The target was profilin from Aspergillus, with the sequence: MNANGAVDHLVTQGFTRAAVYSVTAADFAAQGGDWQAGPSDIRLLIDGFSDPDNVVDRDFTINGSQYTLEVRDETLLYCPSDADTILFAHKNGESIVLGEFIVGALSLKEAELNIKEVAYVMATKRP

The starting binder was a nanobody, numbered sequentially along its chain: QVQLVESGGGLVQAGGSLRLSCGASGTDIIVIRMGWYRQASGKQRELVASITLSGRKRYADSVKGRFTISRDNAKNTVYLQMNSLKPEDTAVYYCKALILRDDWMNIYWGQGTQVTVSS

Backbone model:
Amino acid sequence: MNANGAVDHLVTQGFTRAAVYSVTAADFAAQGGDWQAGPSDIRLLIDGFSDPDNVVDRDFTINGSQYTLEVRDETLLYCPSDADTILFAHKNGESIVLGEFIVGALSLKEAELNIKEVAYVMATKRP
Amino acid sequence: QVQLVESGGGLVQAGGSLRLSCGASGTDIIVIRMGWYRQASGKQRELVASITLSGRKRYADSVKGRFTISRDNAKNTVYLQMNSLKPEDTAVYYCKALILRDDWMNIYWGQGTQVTVSS
């Protein structure tokens, strides 16, 4: 599964929007559903994986919504917004898989399983 | 069952203060974000202030420096301290919470409490 396949899969599973970014370049590799994010907001999110204490108190804007960072573990972040959306981000090696969904569209467990599954399949580079 | 219970509204003269409170009740809940919204007659509901589980606060520009949001995580309760009240602050104030229970996040609203600021 490549980055475009990962994004398409997430959108079919109930995410409103999804994207894959390179950790190093902070450049998108794929995006789906009208994804909009600035490079500084993506770098802030990436920094949340390696240096969460410096970013947990900061706002960032993804898809027109302001999110705050909540750290789940070393590889998974979730970020609620005041616009009734949830952003999940999972870091897998040099890629970060991002999914945004409306509150009530997915359970927390479903969102985690789906985002981790596409990240795993991408990392194994299976067709 | 998850419920939000609001209190603290009322009539106050301009320059006065009020403190609103909103408690979330329910078994095995985690309150992810709580906030206050207000709706003046004939207007759309607008965000006043919100606070996350970690304590990150956000305010509408119109209330910055006058209103303070805080939460007591042990009681699942959020407070809005409203100082230097103006007639323009007159509205129904609604508590809103994003609550995680049984792996689902849901949005809950309070019934609203009237705040009236006389000139």
């Amino acid at each position: 599964m490549n980055a475009n396949g990962a994004v398409d899969h997430l959108v079919t599973q109930g995410f409103t929007r999804a994207a894959v970014y390179s950790v190093t370049a902070a450049d998108f590799a794929a995006q789906g559903g009208d994804w909009q994010a600035g490079p500084s907001d993506i770098r802030l999110l990436i920094d949340g994986f390696s240096d969460p204490d410096n970013v947990v108190d900061r706002d960032f804007t993804i898809n027109g919504s302001q999110y705050t960072l909540e750290v789940r573990d070393e590889t998974l972040l979730y970020c609620p917004s005041d616009a009734d959306t949830i952003l999940f981000a999972h870091k897998n090696g040099e890629s970060i898989v991002l999914g945004e969904f409306i509150v009530g569209a997915l359970s927390l467990k479903e969102a985690e399983l789906n985002i981790k599954e596409v990240a795993y399949v991408m990392a194994t580079k299976r067709p | 069952q998850v419920q939000l219970v609001e209190s603290g509204g009322g009539l106050v003269q301009a320059g006065g203060s009020l403190r609103l409170s909103c408690g979330a009740s329910g078994t095995d809940i985690i309150v992810i974000r709580m906030g206050w919204y207000r709706q003046a007659s004939g207007k759309q509901r607008e965000l006043v202030a919100s606070i996350t589980l970690s304590g990150r606060k956000r305010y509408a520009d119109s209330v910055k420096g006058r209103f303070t949001i805080s939460r007591d995580n042990a009681k699942n309760t959020v407070y809005l301290q409203m100082n230097s009240l103006k007639p323009e602050d007159t509205a129904v104030y609604y508590c809103k919470a994003l609550i995680l229970r049984d792996d689902w996040m849901n949005i809950y609203w309070g019934q609203g409490t009237q705040v009236t600021v006389s000139s």

All structures and binding effects described here were computed rather than measured, so however plausible, they remain predictions.

The first step made three substitutions in the binder: I32L in CDR1, S54R in CDR2 and M105F in CDR3. I32 had rested against target P80, S54 had grazed target E70, and M105 had lain against target Y78, I86 and L108. My guess from the modelling is that the combination strengthened binding greatly, and it became the best design so far. L32 now met target Y78, while R54 lay along target V56 and formed a salt bridge with E70. F105 kept the methionine's partners and also reached target F88 and F101, suggesting that the ring filled this hydrophobic pocket more completely. The credit could not be divided from this step alone.

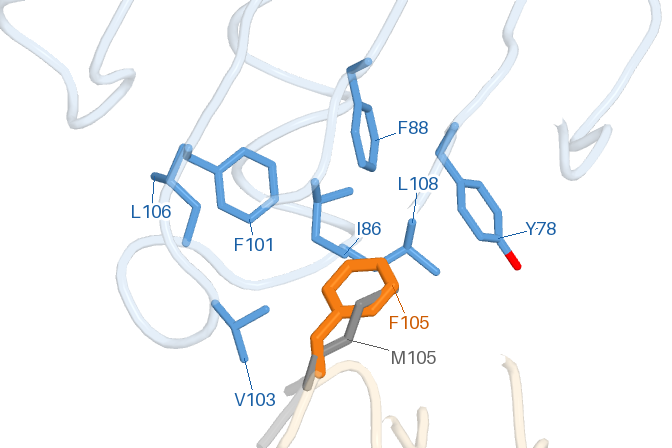
M105F beside target Y78, I86, F88, F101 and L108, with the old side chain gray, the new one orange and target residues blue. These views use one predicted model apiece and draw its polar contacts as dashes; some don't hold up in repeat predictions, and the text doesn't count them.

The second step introduced D103L and W104S in CDR3. Binder D103 had hydrogen-bonded to target S107 and the backbones of L108 and K109, and W104 had covered target L106 and S107. The variant lost much of its predicted affinity and was discarded. L103 retained only the backbone-to-backbone hydrogen bond with target L108, and S104 scarcely reached target S107. Losing polar contacts and a broad aromatic surface together probably loosened the loop's hold.

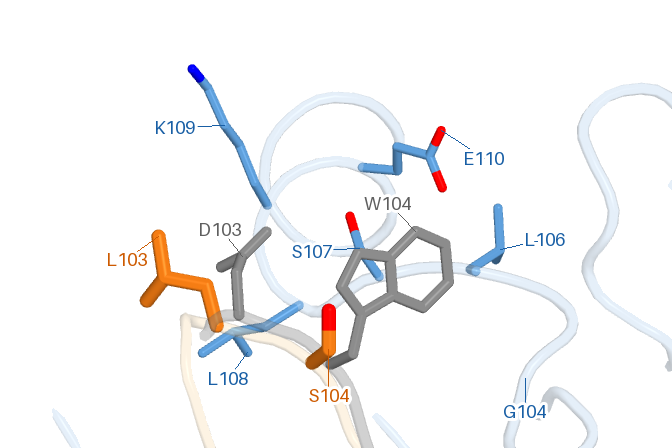
D103L and W104S near target L106, S107, L108 and K109.

Next came R33T in CDR1. The arginine had hydrogen-bonded to target T68 and the P80 backbone, lain against S81 and formed a salt bridge with D82. Carrying R33T, the binder formed a predicted interaction that roughly matched that of the best design so far, which stayed in place. T33 only brushed target E70 and P80. The arginine's polar network apparently contributed little overall, perhaps because removing water from a charged group costs about as much as its new bonds repay.

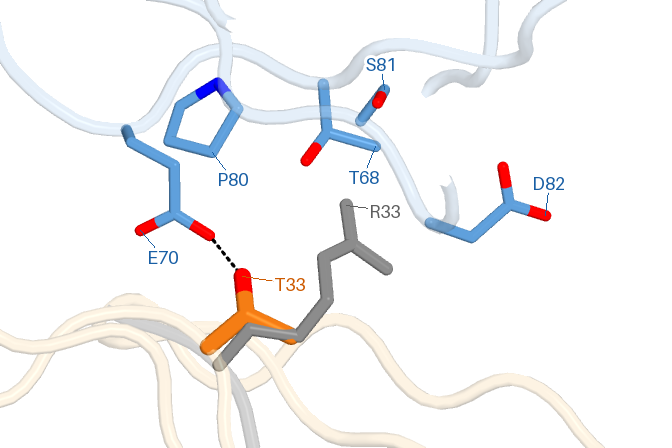
R33T among target T68, E70, P80, S81 and D82.

The fourth step restored two starting residues through L32I and F105M. Binder L32 had contacted target Y78, and F105 had occupied the hydrophobic pocket. For this variant, binding probably deteriorated, and it was not kept. I32 made only glancing contact with target Y78 and P80, and M105 fell short of target F88 and F101. Since R54 was still present, at least one of L32 and F105 appeared to contribute to the earlier gain.

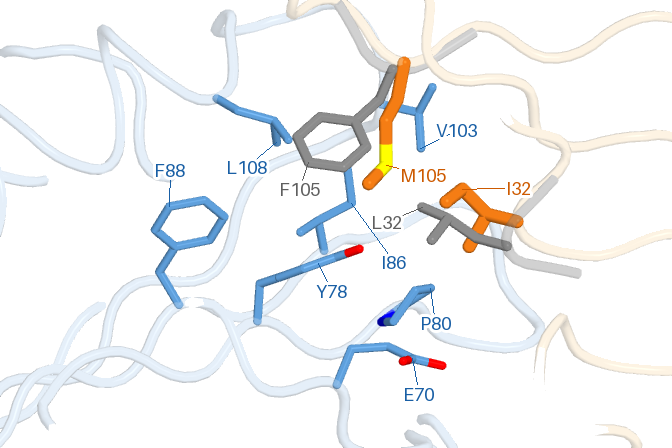
F105M and L32I near target Y78, P80, I86, F88 and L108.

The fifth step paired F105M with D103G, changing both the pocket residue and the aspartate beside target S107 to K109. I would expect the pair to have weakened binding severely, and both were dropped. Binder M105 touched only target I86 and L108, and G103 held just the backbone bond to L108. A poorly filled pocket and the missing aspartate contacts could each have played a part.

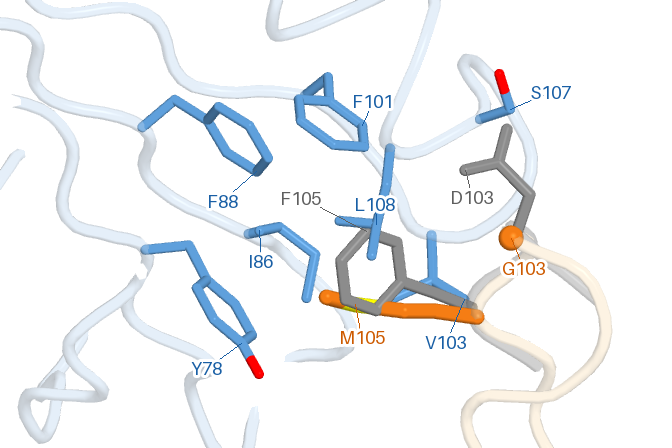
F105M and D103G near target Y78, I86, F88, F101, S107 and L108.

The sixth step combined R33L with F105R. Binder R33 had reached target T68 and D82, while F105 had sat among nonpolar side chains. The variant suffered a large loss of predicted affinity and was rejected. No reliable binding arrangement emerged, so its contacts could not be read. Placing a charge in the hydrophobic pocket was the likelier cause, since position 33 had already tolerated losing its arginine, but the two effects were not separated.

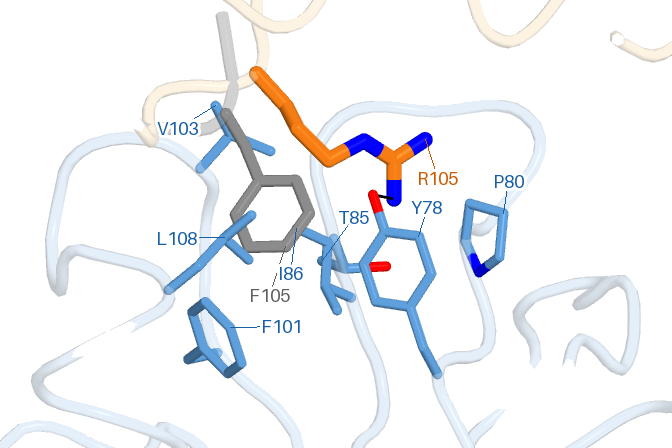
F105R with target Y78, P80, I86, F101, V103 and L108.

The seventh step tested L53I in CDR2, where the leucine had lightly touched target E70. With L53I, the modelled interaction was about as strong as that of the best design so far, and the leucine was retained. I53 met target E70 just as lightly. Moving a methyl branch presumably mattered little at the margin of the interface.

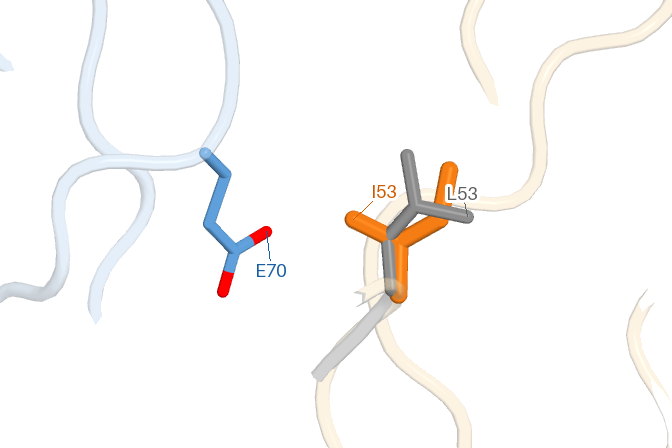
L53I beside target E70.

The eighth step made L98V and D103E in CDR3. Binder L98 had contacted target P80, I86 and V103, and D103 had bonded to the target's S107 to K109 segment. Binding of this variant probably declined, so it was set aside. The shorter V98 only skimmed target D84 and V103, and E103 kept nothing but the backbone bond to target L108. Binder R33 also lost its hydrogen bonds. Side-chain length may have mattered at both sites, as valine seemed too short and glutamate, despite the same charge, too long to reproduce the old contacts.

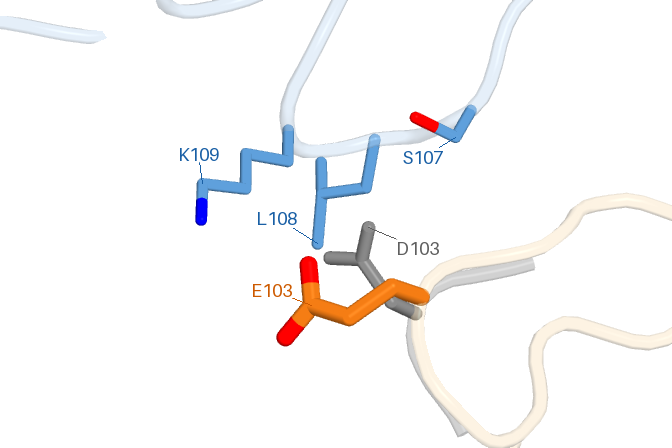
D103E beside target S107, L108 and K109.

The ninth step changed that same aspartate alone, with D103T. My expectation is that this substitution weakened binding, and it was not adopted. Binder T103 preserved the backbone bond to target L108 and still lay against K109, but the hydrogen bonds to target S107 and the K109 backbone disappeared. Target L108 to E110 are helical, and aspartate is well suited to accepting hydrogen bonds near the start of a helix, which may explain its advantage over threonine.

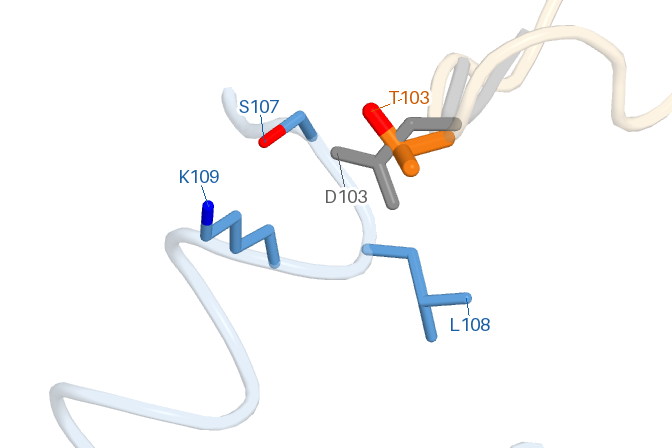
D103T beside target S107, L108 and K109.

The tenth step joined D103G to D28G and V31P in CDR1. Unlike binder D103, with its hydrogen bonds, neither D28 nor V31 had touched the target consistently. The triple variant kept roughly the same predicted affinity and did not replace the best design so far. G28 and P31 made no lasting contact either, and G103 had only the backbone bond to target L108. The contacts did not explain this tolerance. The CDR1 changes may have offset a loss, or glycine may have been relatively harmless here; either way, the aspartate was not indispensable.

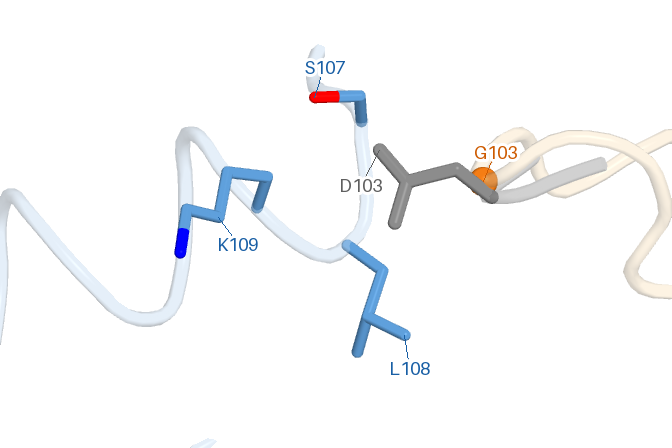
D103G beside target S107, L108 and K109.

The eleventh step made the single substitution F105L, replacing the ring that had touched target Y78, I86, F88, F101 and L108. Carrying F105L, the binder formed a far weaker predicted interaction than the best design so far, so phenylalanine stayed. L105 reached target I86 and L108 but none of the aromatic residues. This isolated change suggested that hydrophobicity alone was insufficient and that the pocket favored the size and flat shape of a ring.

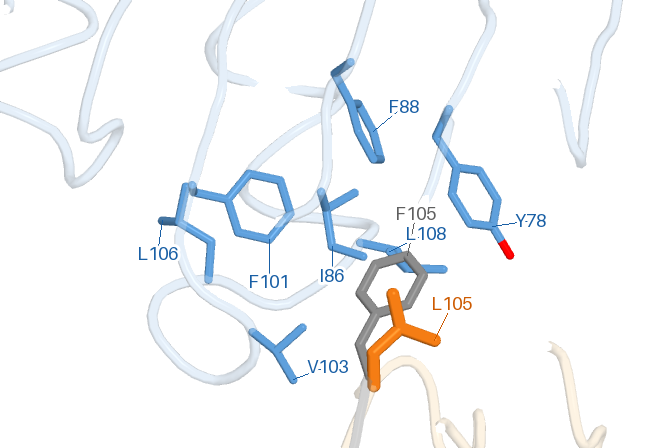
F105L among target Y78, I86, F88, F101 and L108.

The twelfth step introduced R54M and R58H in CDR2 together with W104F. Binder R54 and R58 had formed salt bridges with target E70 and D82, respectively, and W104 had covered target L106 and S107. For this variant, binding probably worsened, and it was abandoned. M54 still met target V56, H58 hydrogen-bonded to target D59, and F104 touched only target S107. Both salt bridges were gone, a plausible cost on this acidic surface, although the smaller ring may also have contributed.

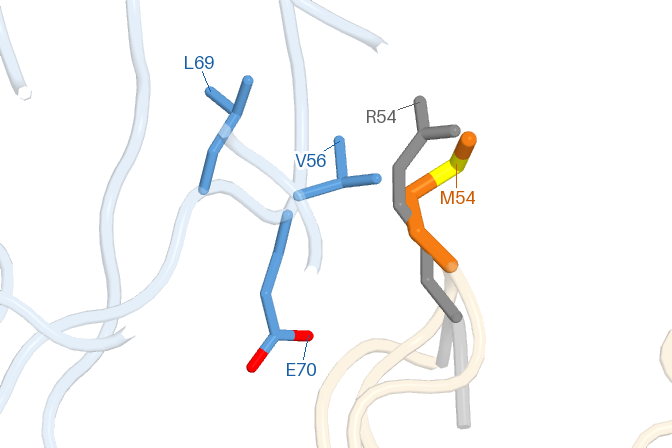
R54M near target V56, L69 and E70.

The thirteenth step combined T52I in CDR2 with F105L. Binder T52 had rested on target T68, and F105 had filled the pocket. My reading of the prediction is that binding weakened sharply, and neither substitution was kept. I52 only grazed target T68 and E70, while L105 again missed the target's aromatic residues. Because F105L alone had caused a large predicted loss, little could be concluded about I52.

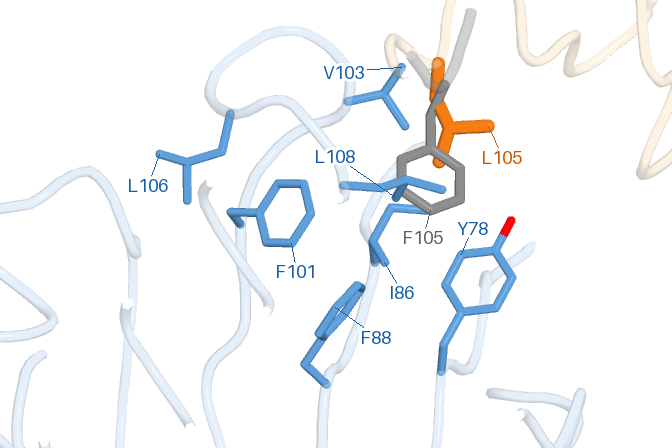
F105L in the pocket formed by target Y78, I86, F88, F101 and L108.

The fourteenth step made R56P, R58Y and D103E. Binder R56 had bonded to the target's D57 backbone and paired with D59, R58 had paired with target D82, and D103 had engaged target S107 to K109. The variant lost predicted affinity and was passed over. P56 lay against target D57 and T68, Y58 found no stable partner, and E103 again kept only the backbone bond. Removing two positive charges from an acidic patch was a likely contributor, though inseparable from D103E.

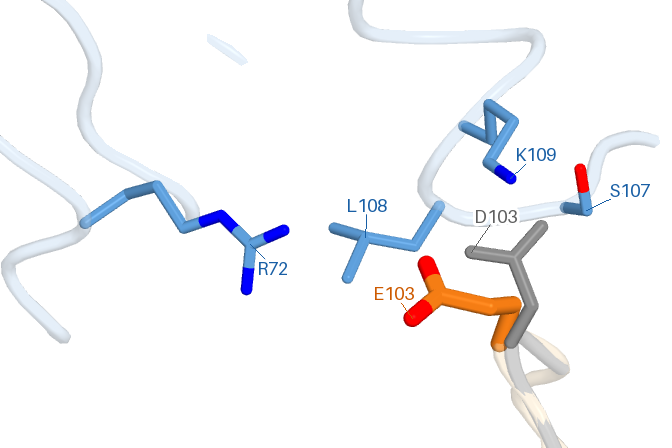
D103E with target R72, S107, L108 and K109.

The fifteenth step changed all three loops through R33V, R54I and L98S. The binder's arginines had formed salt bridges with target D82 and E70, and L98 had contacted target P80, I86 and V103. With these substitutions, the computed interaction was much weaker than that of the best design so far, which was retained. The binder could not be placed on the target with any certainty. A small polar serine facing nonpolar residues, or the loss of the R54 salt bridge, might have been responsible.

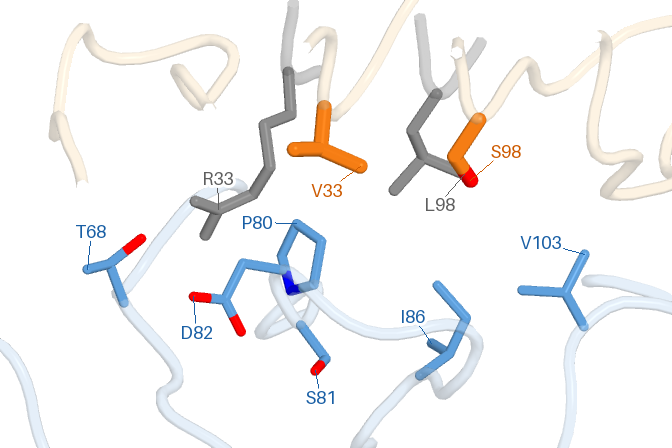
R33V and L98S near target T68, P80, S81, D82, I86 and V103.

The sixteenth step tested R33I alone, replacing the arginine bonded to target T68, P80 and D82. For the R33I variant, binding probably improved, and it became the best design so far. I33 gave up the polar bonds and settled against target P80 and S81. Isoleucine plausibly supplied nonpolar contact that the smaller threonine could not, without the cost of burying a charge. Leucine and valine had appeared here only alongside other substitutions, so their own merits remained unknown.

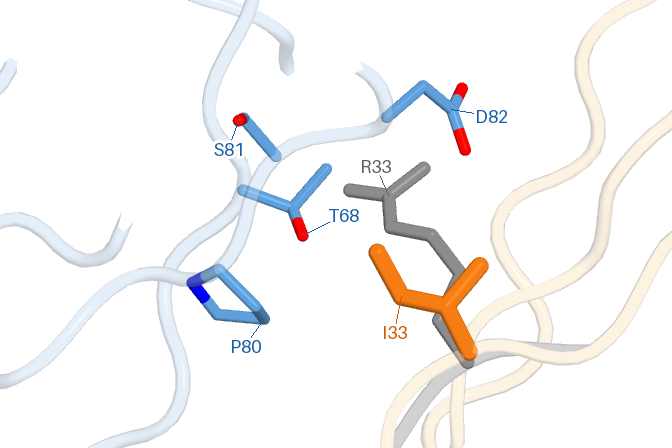
R33I among target T68, P80, S81 and D82.

The seventeenth step added R58K and L98P to this new background. Binder R58 had bridged target D59 and D82 and lain against Q66, while L98 had touched target V103. I would guess that the pair greatly weakened binding, and both were discarded. The modelling yielded no dependable complex. Proline may have distorted the backbone at the base of CDR3, and lysine may have spanned two carboxylates less well than arginine.

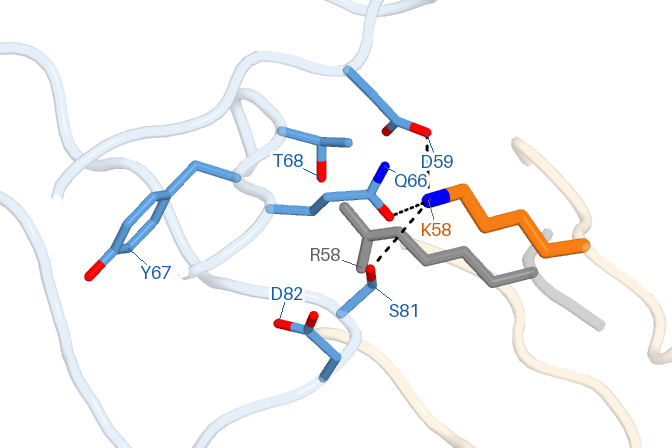
R58K near target D59, Q66, T68 and D82.

The eighteenth step combined V31P with T52A. Binder V31 had made no consistent contact, and T52 had rested on target T68. The variant gained predicted affinity and became the best design so far. P31 remained clear of the target and A52 still touched target T68, while binder R56 gained contact with target D57, and binder L98 with target I86. Proline may have stiffened CDR1, or alanine may have allowed a closer approach, but neither was tested alone.

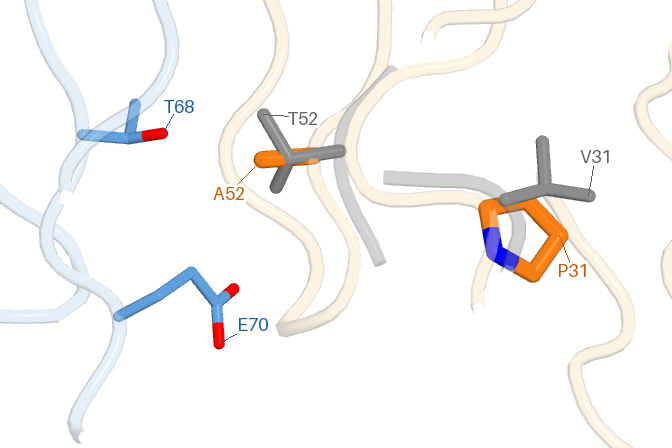
T52A and V31P, shown with target T68 and E70.

This was the best design overall, predicted to bind far more strongly than the starting nanobody through a confidently modelled interface. It carried V31P, I32L, R33I, T52A, S54R and M105F, giving the sequence: QVQLVESGGGLVQAGGSLRLSCGASGTDIIPLIMGWYRQASGKQRELVASIALRGRKRYADSVKGRFTISRDNAKNTVYLQMNSLKPEDTAVYYCKALILRDDWFNIYWGQGTQVTVSS

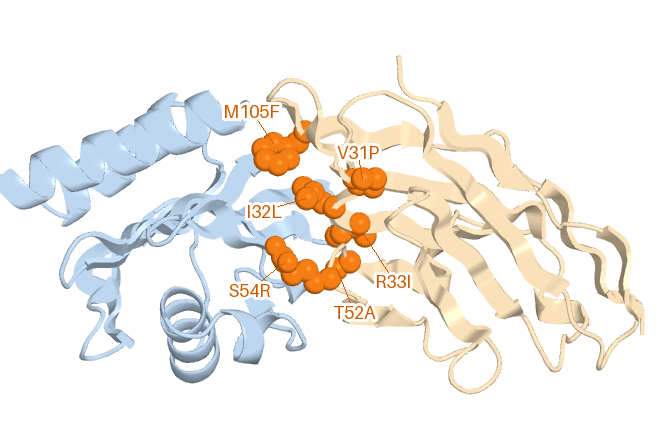
The whole final complex, with the target pale blue, the binder pale orange and side chains that differ from the start as orange spheres.

The predictions favored, above all, phenylalanine at binder position 105, filling the pocket of target Y78, I86, F88, F101 and L108. Around it they favored nonpolar side chains: isoleucine at 33 against target P80 and S81 and, on less direct evidence, leucines at 32 and 98 and tryptophan at 104. Aspartate at 103 suited the target's S107 to K109 segment, although glycine was tolerated in one combination. Binder arginines at 54, 56 and 58 complemented target E70, D59 and D82, and proline at 31 with alanine at 52 was favored as a pair.

The changes to avoid, by these predictions, were a smaller or charged residue at 105 and threonine at 103. Combinations that shortened L98 or W104, placed proline at 98, lengthened D103 or replaced the CDR2 arginines were also disfavored. A salt bridge was not valuable everywhere, however, since at position 33 a well-fitted hydrophobic side chain was predicted to serve better.